Scientist: The target is a Uma2 family endonuclease from Cytophagales, possibly just one domain of it.

Target sequence: MATIVEVRNERYGIPKYAGIIMTKADFLGWESDDNYVYEFSNGVLEPTTGMRQEEMAIIQRITRRFAQTIAYQNDAELIPEIEVWVSEKQMRRPDLSFYTSEQIAASKKRDPVMPSFVAEIVSENDDARKYIKKLHGYFQAGVQNVWLVFPDDYTVYVYTSPKTVTICTDNDVLSAAPALPELQMTVTELFRR

Starting binder: MSEEADALIEFFRKHLRFAFGLGEPDPEEARKDYERLQKKATKKQRKIIKRIYEFIQFGRKNR

Computed backbone of the complex, before any changes:
């Protein structure tokens, strides 16, 4: 029997290409015929889904708080689904990534840019080892702050380096500093009400 | 970033500002922009654009 546990997503079906290995050149020219969009992890395909309603509510609360920042007034963006090549062989599409207006303009000229803050909503079916690889990739690439959001546990892990985490619950204040210091909210505000 | 990312950022900016109190939602314009993006998209791009559109629709319905 294979050691891989098949994970079925009710909305997306079976991820046909989970764990398939291919070169970067093949990946760049490849399109899946299932309902998934795949991230690239050193040759290994990792499936992603769109957000559920509960997850969209969480992201909306973050973006509403972001809309109150000076960064937003200066045309920065906090936006889902932007591909991020954290290395030559690792590509991610974080649930949110932060870009200044200068970075957006530089990117239009095809200069390389890297978000300084990302947020990831962790589903109950996710492999913890995947997030270890994501965090390492983000921080090696120059990301300064990562929120790992655990909706099922009403908890957020706020990383400022691969080894430095603040575990936030209840009325603990989430911070995106130094990348986006004005983005602050409590865990209670993030998950409800 | 790619031409895809430019299009996603523009689509997101244009159609989600109402949720932040900036202007009014225009669901017909959002649908027209969505359909235009979908016509030009690869299979992968269509999935990603759909995810963004679903979030925009969520924002309109849950202002």

All structures and binding changes here are computed predictions, not observations.

Should the binder variant A5L, F12W, H15F be considered a downgrade from the starting design?

Colleague: Yes, a large predicted downgrade. W12 keeps the old phenylalanine's contacts with target I79 and P80, reaches T63 and hydrogen-bonds to the L78 backbone. L5 meets target I82 as alanine did, and F15 finds no steady partner. Binder M1 loses several contacts, but no single cause stands out. We keep the starting design.

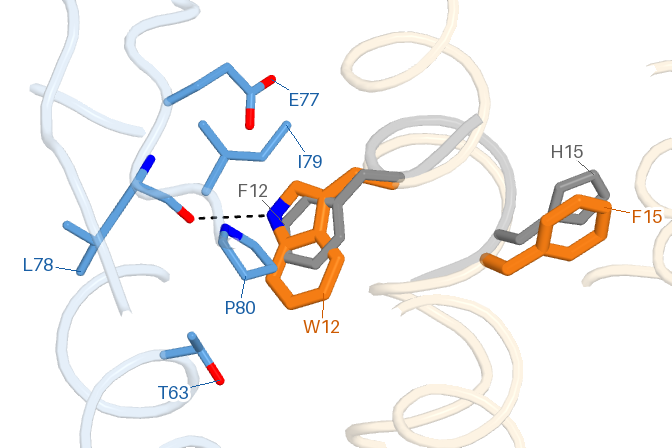
F12W and H15F near target T63, L78, I79 and P80, with old side chains gray, new ones orange and target residues blue. In every panel, a dashed line is a polar contact in that particular model; some don't hold up in repeat predictions, and the text doesn't count them.

Scientist: What do A5L, L16Q and K44R do to affinity?

Colleague: They raise it in the prediction, making this the current lead. In the first helix, L5 now reaches beyond target I82 to Y99 and S107, while Q16 hydrogen-bonds to target Q60 and T63, which leucine's side chain cannot do. In the third helix, R44 trades a backbone bond to target E31 for contact with F27 and a salt bridge to E83. Any of these could contribute.

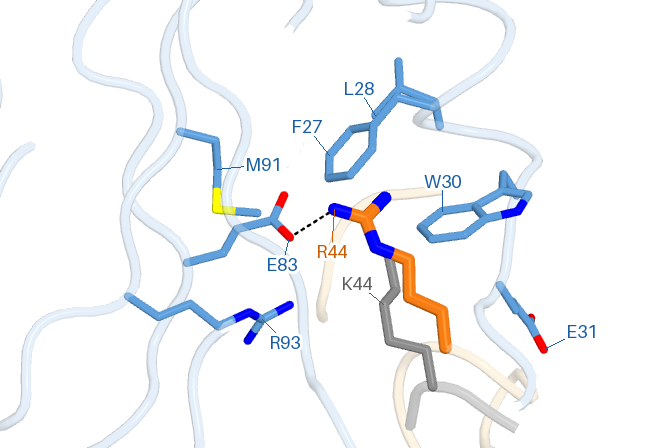
K44R beside target F27, E31, E83 and R93.

Scientist: Does the E3Q, E54V, F55W variant hold the target more tightly?

Colleague: Seemingly not; its modelled grip loosens sharply. Q3 only grazes target R110, and V54 settles against target M56. W55, however, loses the contacts F55 made with target M51 and P80. The larger ring may fit that greasy patch poorly.

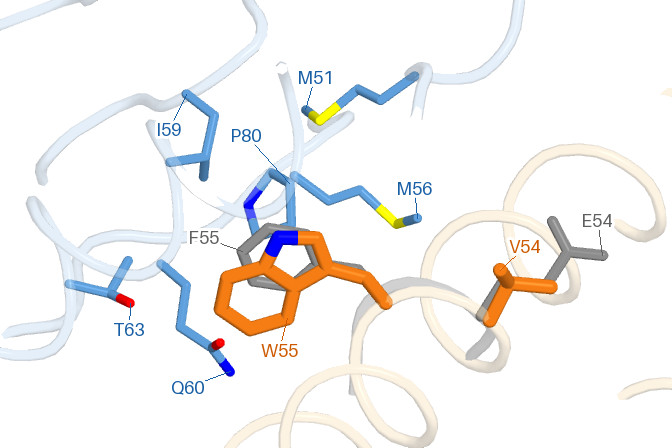
F55W and E54V with target M51, M56, I59 and P80.

Scientist: Is F12A, R13F, T42S a step down from the current lead?

Colleague: Yes, a steep one, as computed. F12 lay against target E77, I79 and P80, whereas alanine hardly reaches I79. F13 gives up arginine's salt bridges to target D75 and E77 and its bonds to the Y72 and A76 backbones. S42 just brushes target E31. Binder R17 takes over the salt bridges, apparently without making up the loss.

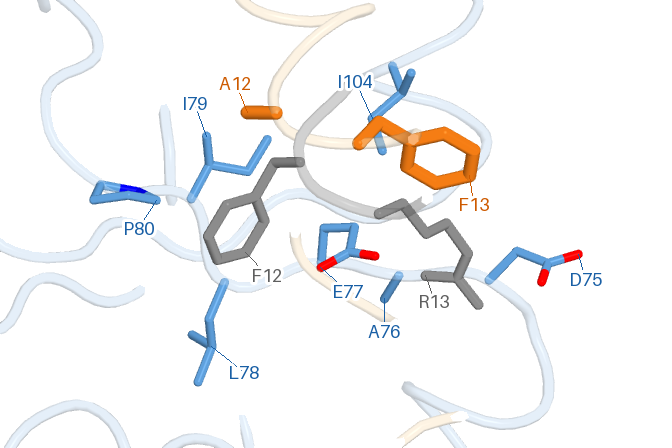
R13F and F12A near target D75, E77, I79 and P80.

Scientist: How does affinity respond to M1F, R13F and T42D?

Colleague: It is predicted to fall a long way. F1 gains contacts with target Y99, S107 and V113, though binder L5 loses Y99 and S107. D42, like the threonine, has no steady partner. F13 again puts an uncharged ring beside acidic target residues, a plausible cost shared with the previous variant.

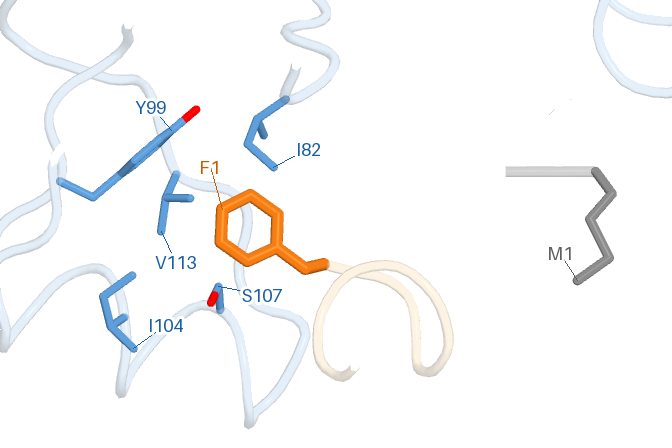
M1F near target Y99, S107 and V113, with the old binder laid onto the new pose.

Scientist: Do L5A, K43P and R44K give a tighter hold?

Colleague: Seemingly not; the predicted grip stays similar, and the current lead stands. A5 retains only target I82, but binder M1 moves onto Y99 and S107, perhaps compensating. P43 has less contact with target E31 than lysine had, and K44 loses target F27 and E83. Q16 survives from the earlier gain, hinting that it matters.

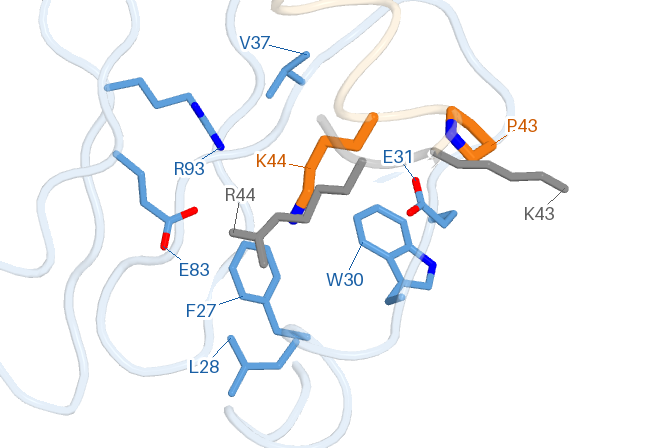
R44K and K43P near target F27, E31 and E83.

Scientist: Would you call R13V, F55R, G59Y a downgrade?

Colleague: Yes, a major one in the model. V13 touches target E77 but cannot form salt bridges. R55 gains one with target E81 while leaving I59, Q60 and T63, and Y59 leans on target Q60, which glycine only skimmed. The new charge pair probably cannot repay what positions 13 and 55 surrender.

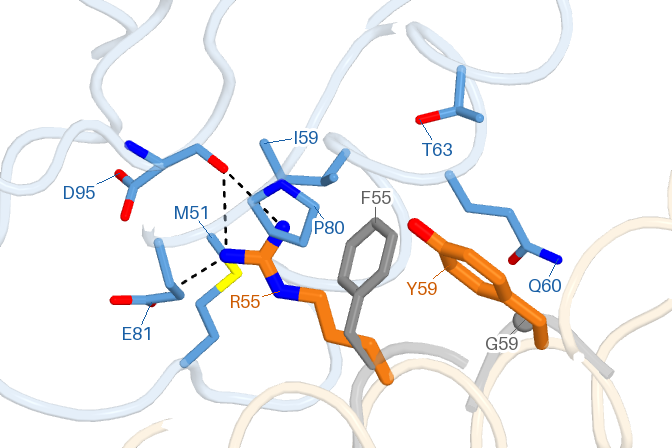
F55R and G59Y with target I59, Q60, T63 and E81.

Scientist: What happens to affinity with F12Y, K47S and F55I?

Colleague: Predicted affinity drops. Y12 keeps target I79 and P80 but loses E77. K47 hydrogen-bonded to the backbone of target S32, D34 and Y36, and serine seems too short to do so. I55 stays hydrophobic yet no longer reaches target I59 or T63, so the blame may be shared.

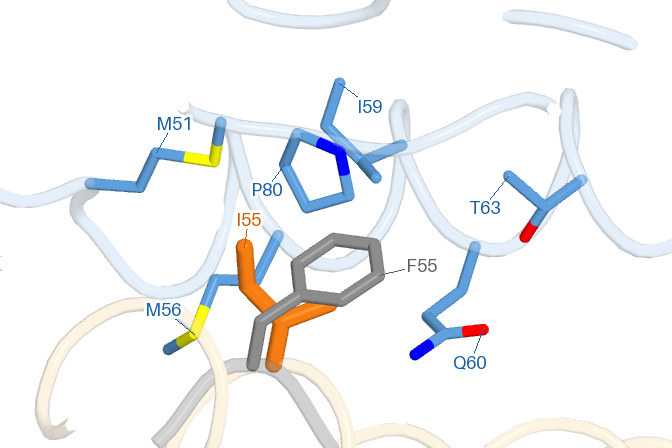
F55I among target M51, M56, I59, T63 and P80.

Scientist: Does F12N, R13Q, L22A hold on more firmly?

Colleague: Seemingly not; the computed hold is much weaker. Small, polar N12 only skims the target stretch from E77 to P80. Q13 hydrogen-bonds to target E77 but lacks the charge for salt bridges, and A22 loses leucine's contact with target Y72. Hydrogen bonding alone may not replace arginine here.

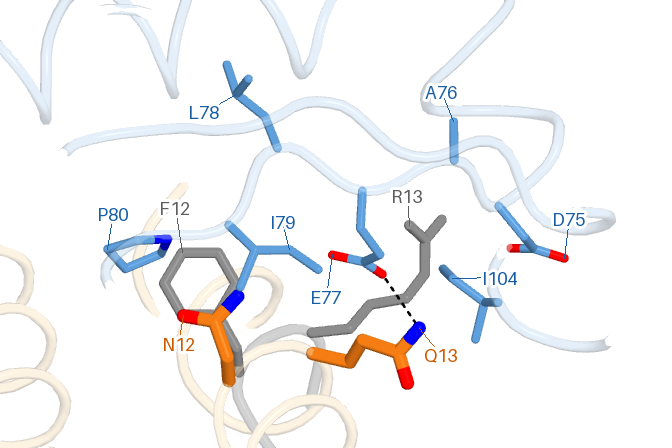
R13Q and F12N beside target D75, E77, I79 and P80.

Scientist: Should Q16S, T42K, I52H count as a downgrade?

Colleague: Yes, it is predicted to be one. S16 loses glutamine's bonds to target Q60 and T63, presumably for lack of reach, and K42 finds no steady partner. H52 keeps isoleucine's contact with target E81 and adds a bond to the P80 backbone. This fits a role for Q16 without isolating it.

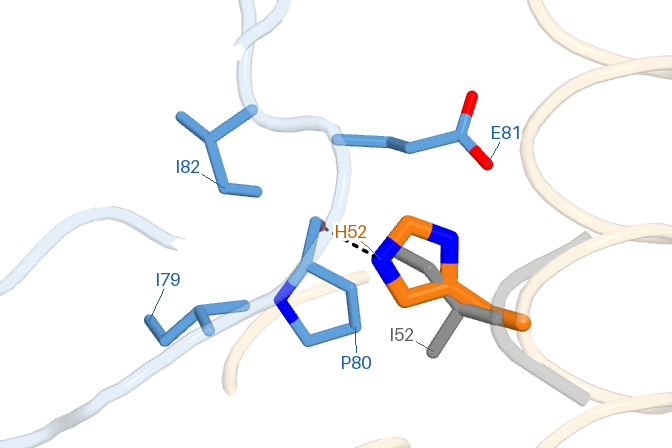
I52H next to target P80 and E81.

Scientist: What do E3L, E4N and F20Q do to affinity?

Colleague: They raise predicted affinity, and this becomes the current lead, with L5, Q16 and R44 carried along. L3 merely grazes target R110. Where E4 had no steady contact, N4 hydrogen-bonds to target R110 and the S107 and K108 backbones, and binder S2 and D6 add bonds nearby. Q20 gives up the ring's contacts with target R64 and Y72, keeps T63 and A67, and bonds to the T63 backbone. Better anchoring of the N-terminus may help, but the credit cannot be divided.

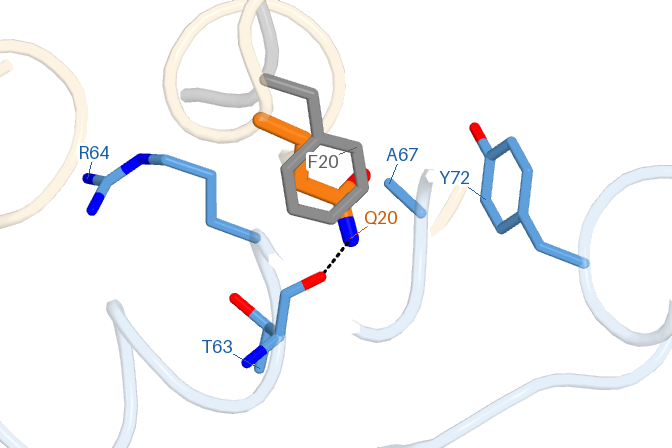
F20Q with target T63, R64, A67 and Y72.

Scientist: Is the grip any tighter with L3R, R17L and K47E?

Colleague: Seemingly not; it loosens greatly in the model. R3 brings positive charge near target R110, and N4's backbone-directed bonds disappear. L17 loses arginine's hydrogen bond to target Y72. E47 forfeits the salt bridge to target E31 and the bonds to S32, D34 and Y36. That acidic loop, with its backbone carbonyls, probably prefers lysine.

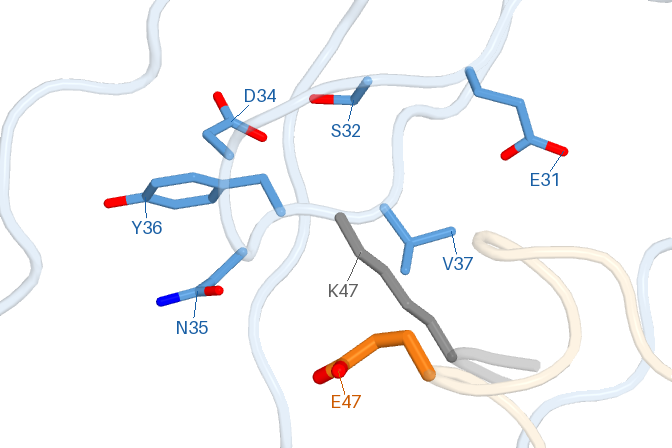
K47E beside target E31, S32, D34 and Y36.

Scientist: Is L5A, R44K, F55Y a downgrade?

Colleague: Yes, a large one by prediction. A5 loses target Y99 and S107 and scarcely meets I82. K44 loses target F27 and the salt bridges to E31 and E83, while Y55 loses target I59 and T63. L5A and R44K appeared together earlier with little net change, which casts suspicion on the tyrosine's hydroxyl, although the rest of the binder differed then.

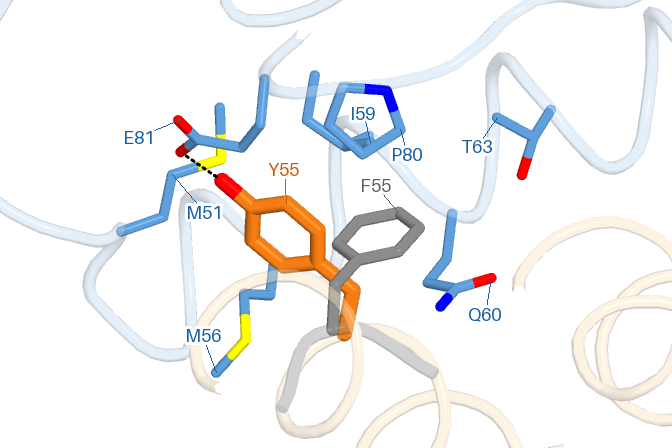
F55Y among target M51, M56, I59, T63 and P80.

Scientist: Where do N4E, F12W and E54Q take affinity?

Colleague: Down, as modelled. E4 forms a salt bridge with target R110 but loses asparagine's bonds to the S107 and K108 backbones. W12 keeps phenylalanine's partners and again bonds to the target L78 backbone, while Q54 brushes target M56 as glutamate did. Binder Q16 also loses its bond to target Q60, so the cost may lie outside tryptophan's own contacts.

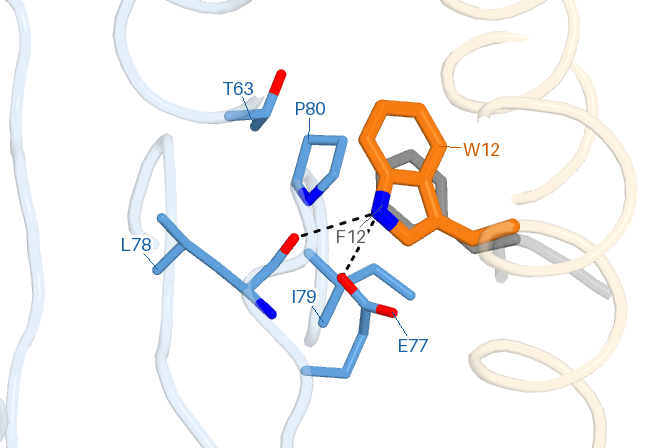
F12W near target E77, L78, I79 and P80.

Scientist: Does L5K, D6E, F12M cling more tightly?

Colleague: Seemingly not; the predicted grip is far looser. K5 keeps target I82 but loses Y99 and S107. E6 still meets target K108, without the backbone bond to S107, and M12 retains only target P80. Binder S2 and N4 lose bonds too, suggesting that the N-terminal anchor slips.

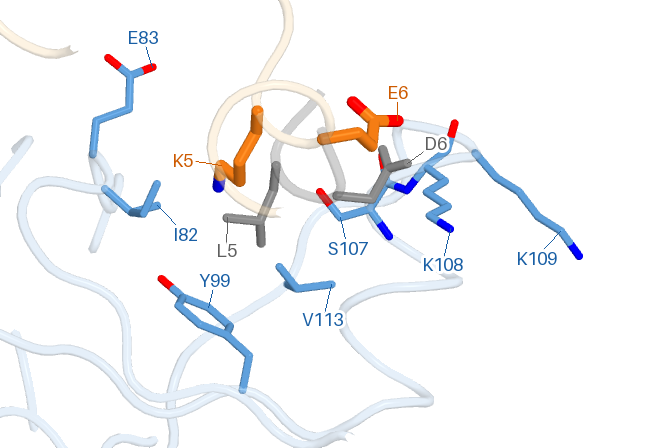
L5K and D6E near target I82, Y99, S107 and K108.

Scientist: Which design comes out best overall?

Colleague: The one carrying E3L, E4N, A5L, L16Q, F20Q and K44R. It is predicted to bind far better than the start, with a confidently modelled interface.

Final binder: MSLNLDALIEFFRKHQRFAQGLGEPDPEEARKDYERLQKKATKRQRKIIKRIYEFIQFGRKNR

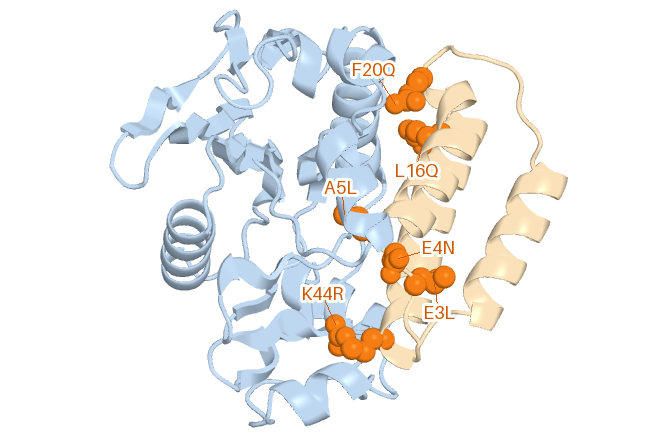
The whole final complex, with the target pale blue, the binder pale orange and side chains that differ from the start shown as orange spheres.

Scientist: So what does this target want from a binder?

Colleague: The predictions favor phenylalanine at binder position 12, against target I79 and P80, and at 55, against target M51, M56 and I59. They favor positive side chains facing the target's acidic patches: R13 at D75 and E77, K47 at the E31 loop and, less decisively, R44 at E83. Neutral amides appear to suit positions 4, 16 and 20, with N4 bonding around target S107 to R110, and Q16 and Q20 around target T63. Leucine at 5 fits against target I82 and Y99, though alanine was tolerated once.

They argue against replacing either of those phenylalanines, even with another aromatic, removing the positive charge at 13 or 47, or shortening Q16. Since mutations always came in groups, these preferences are inferences, and added contacts alone are no assurance of a predicted gain.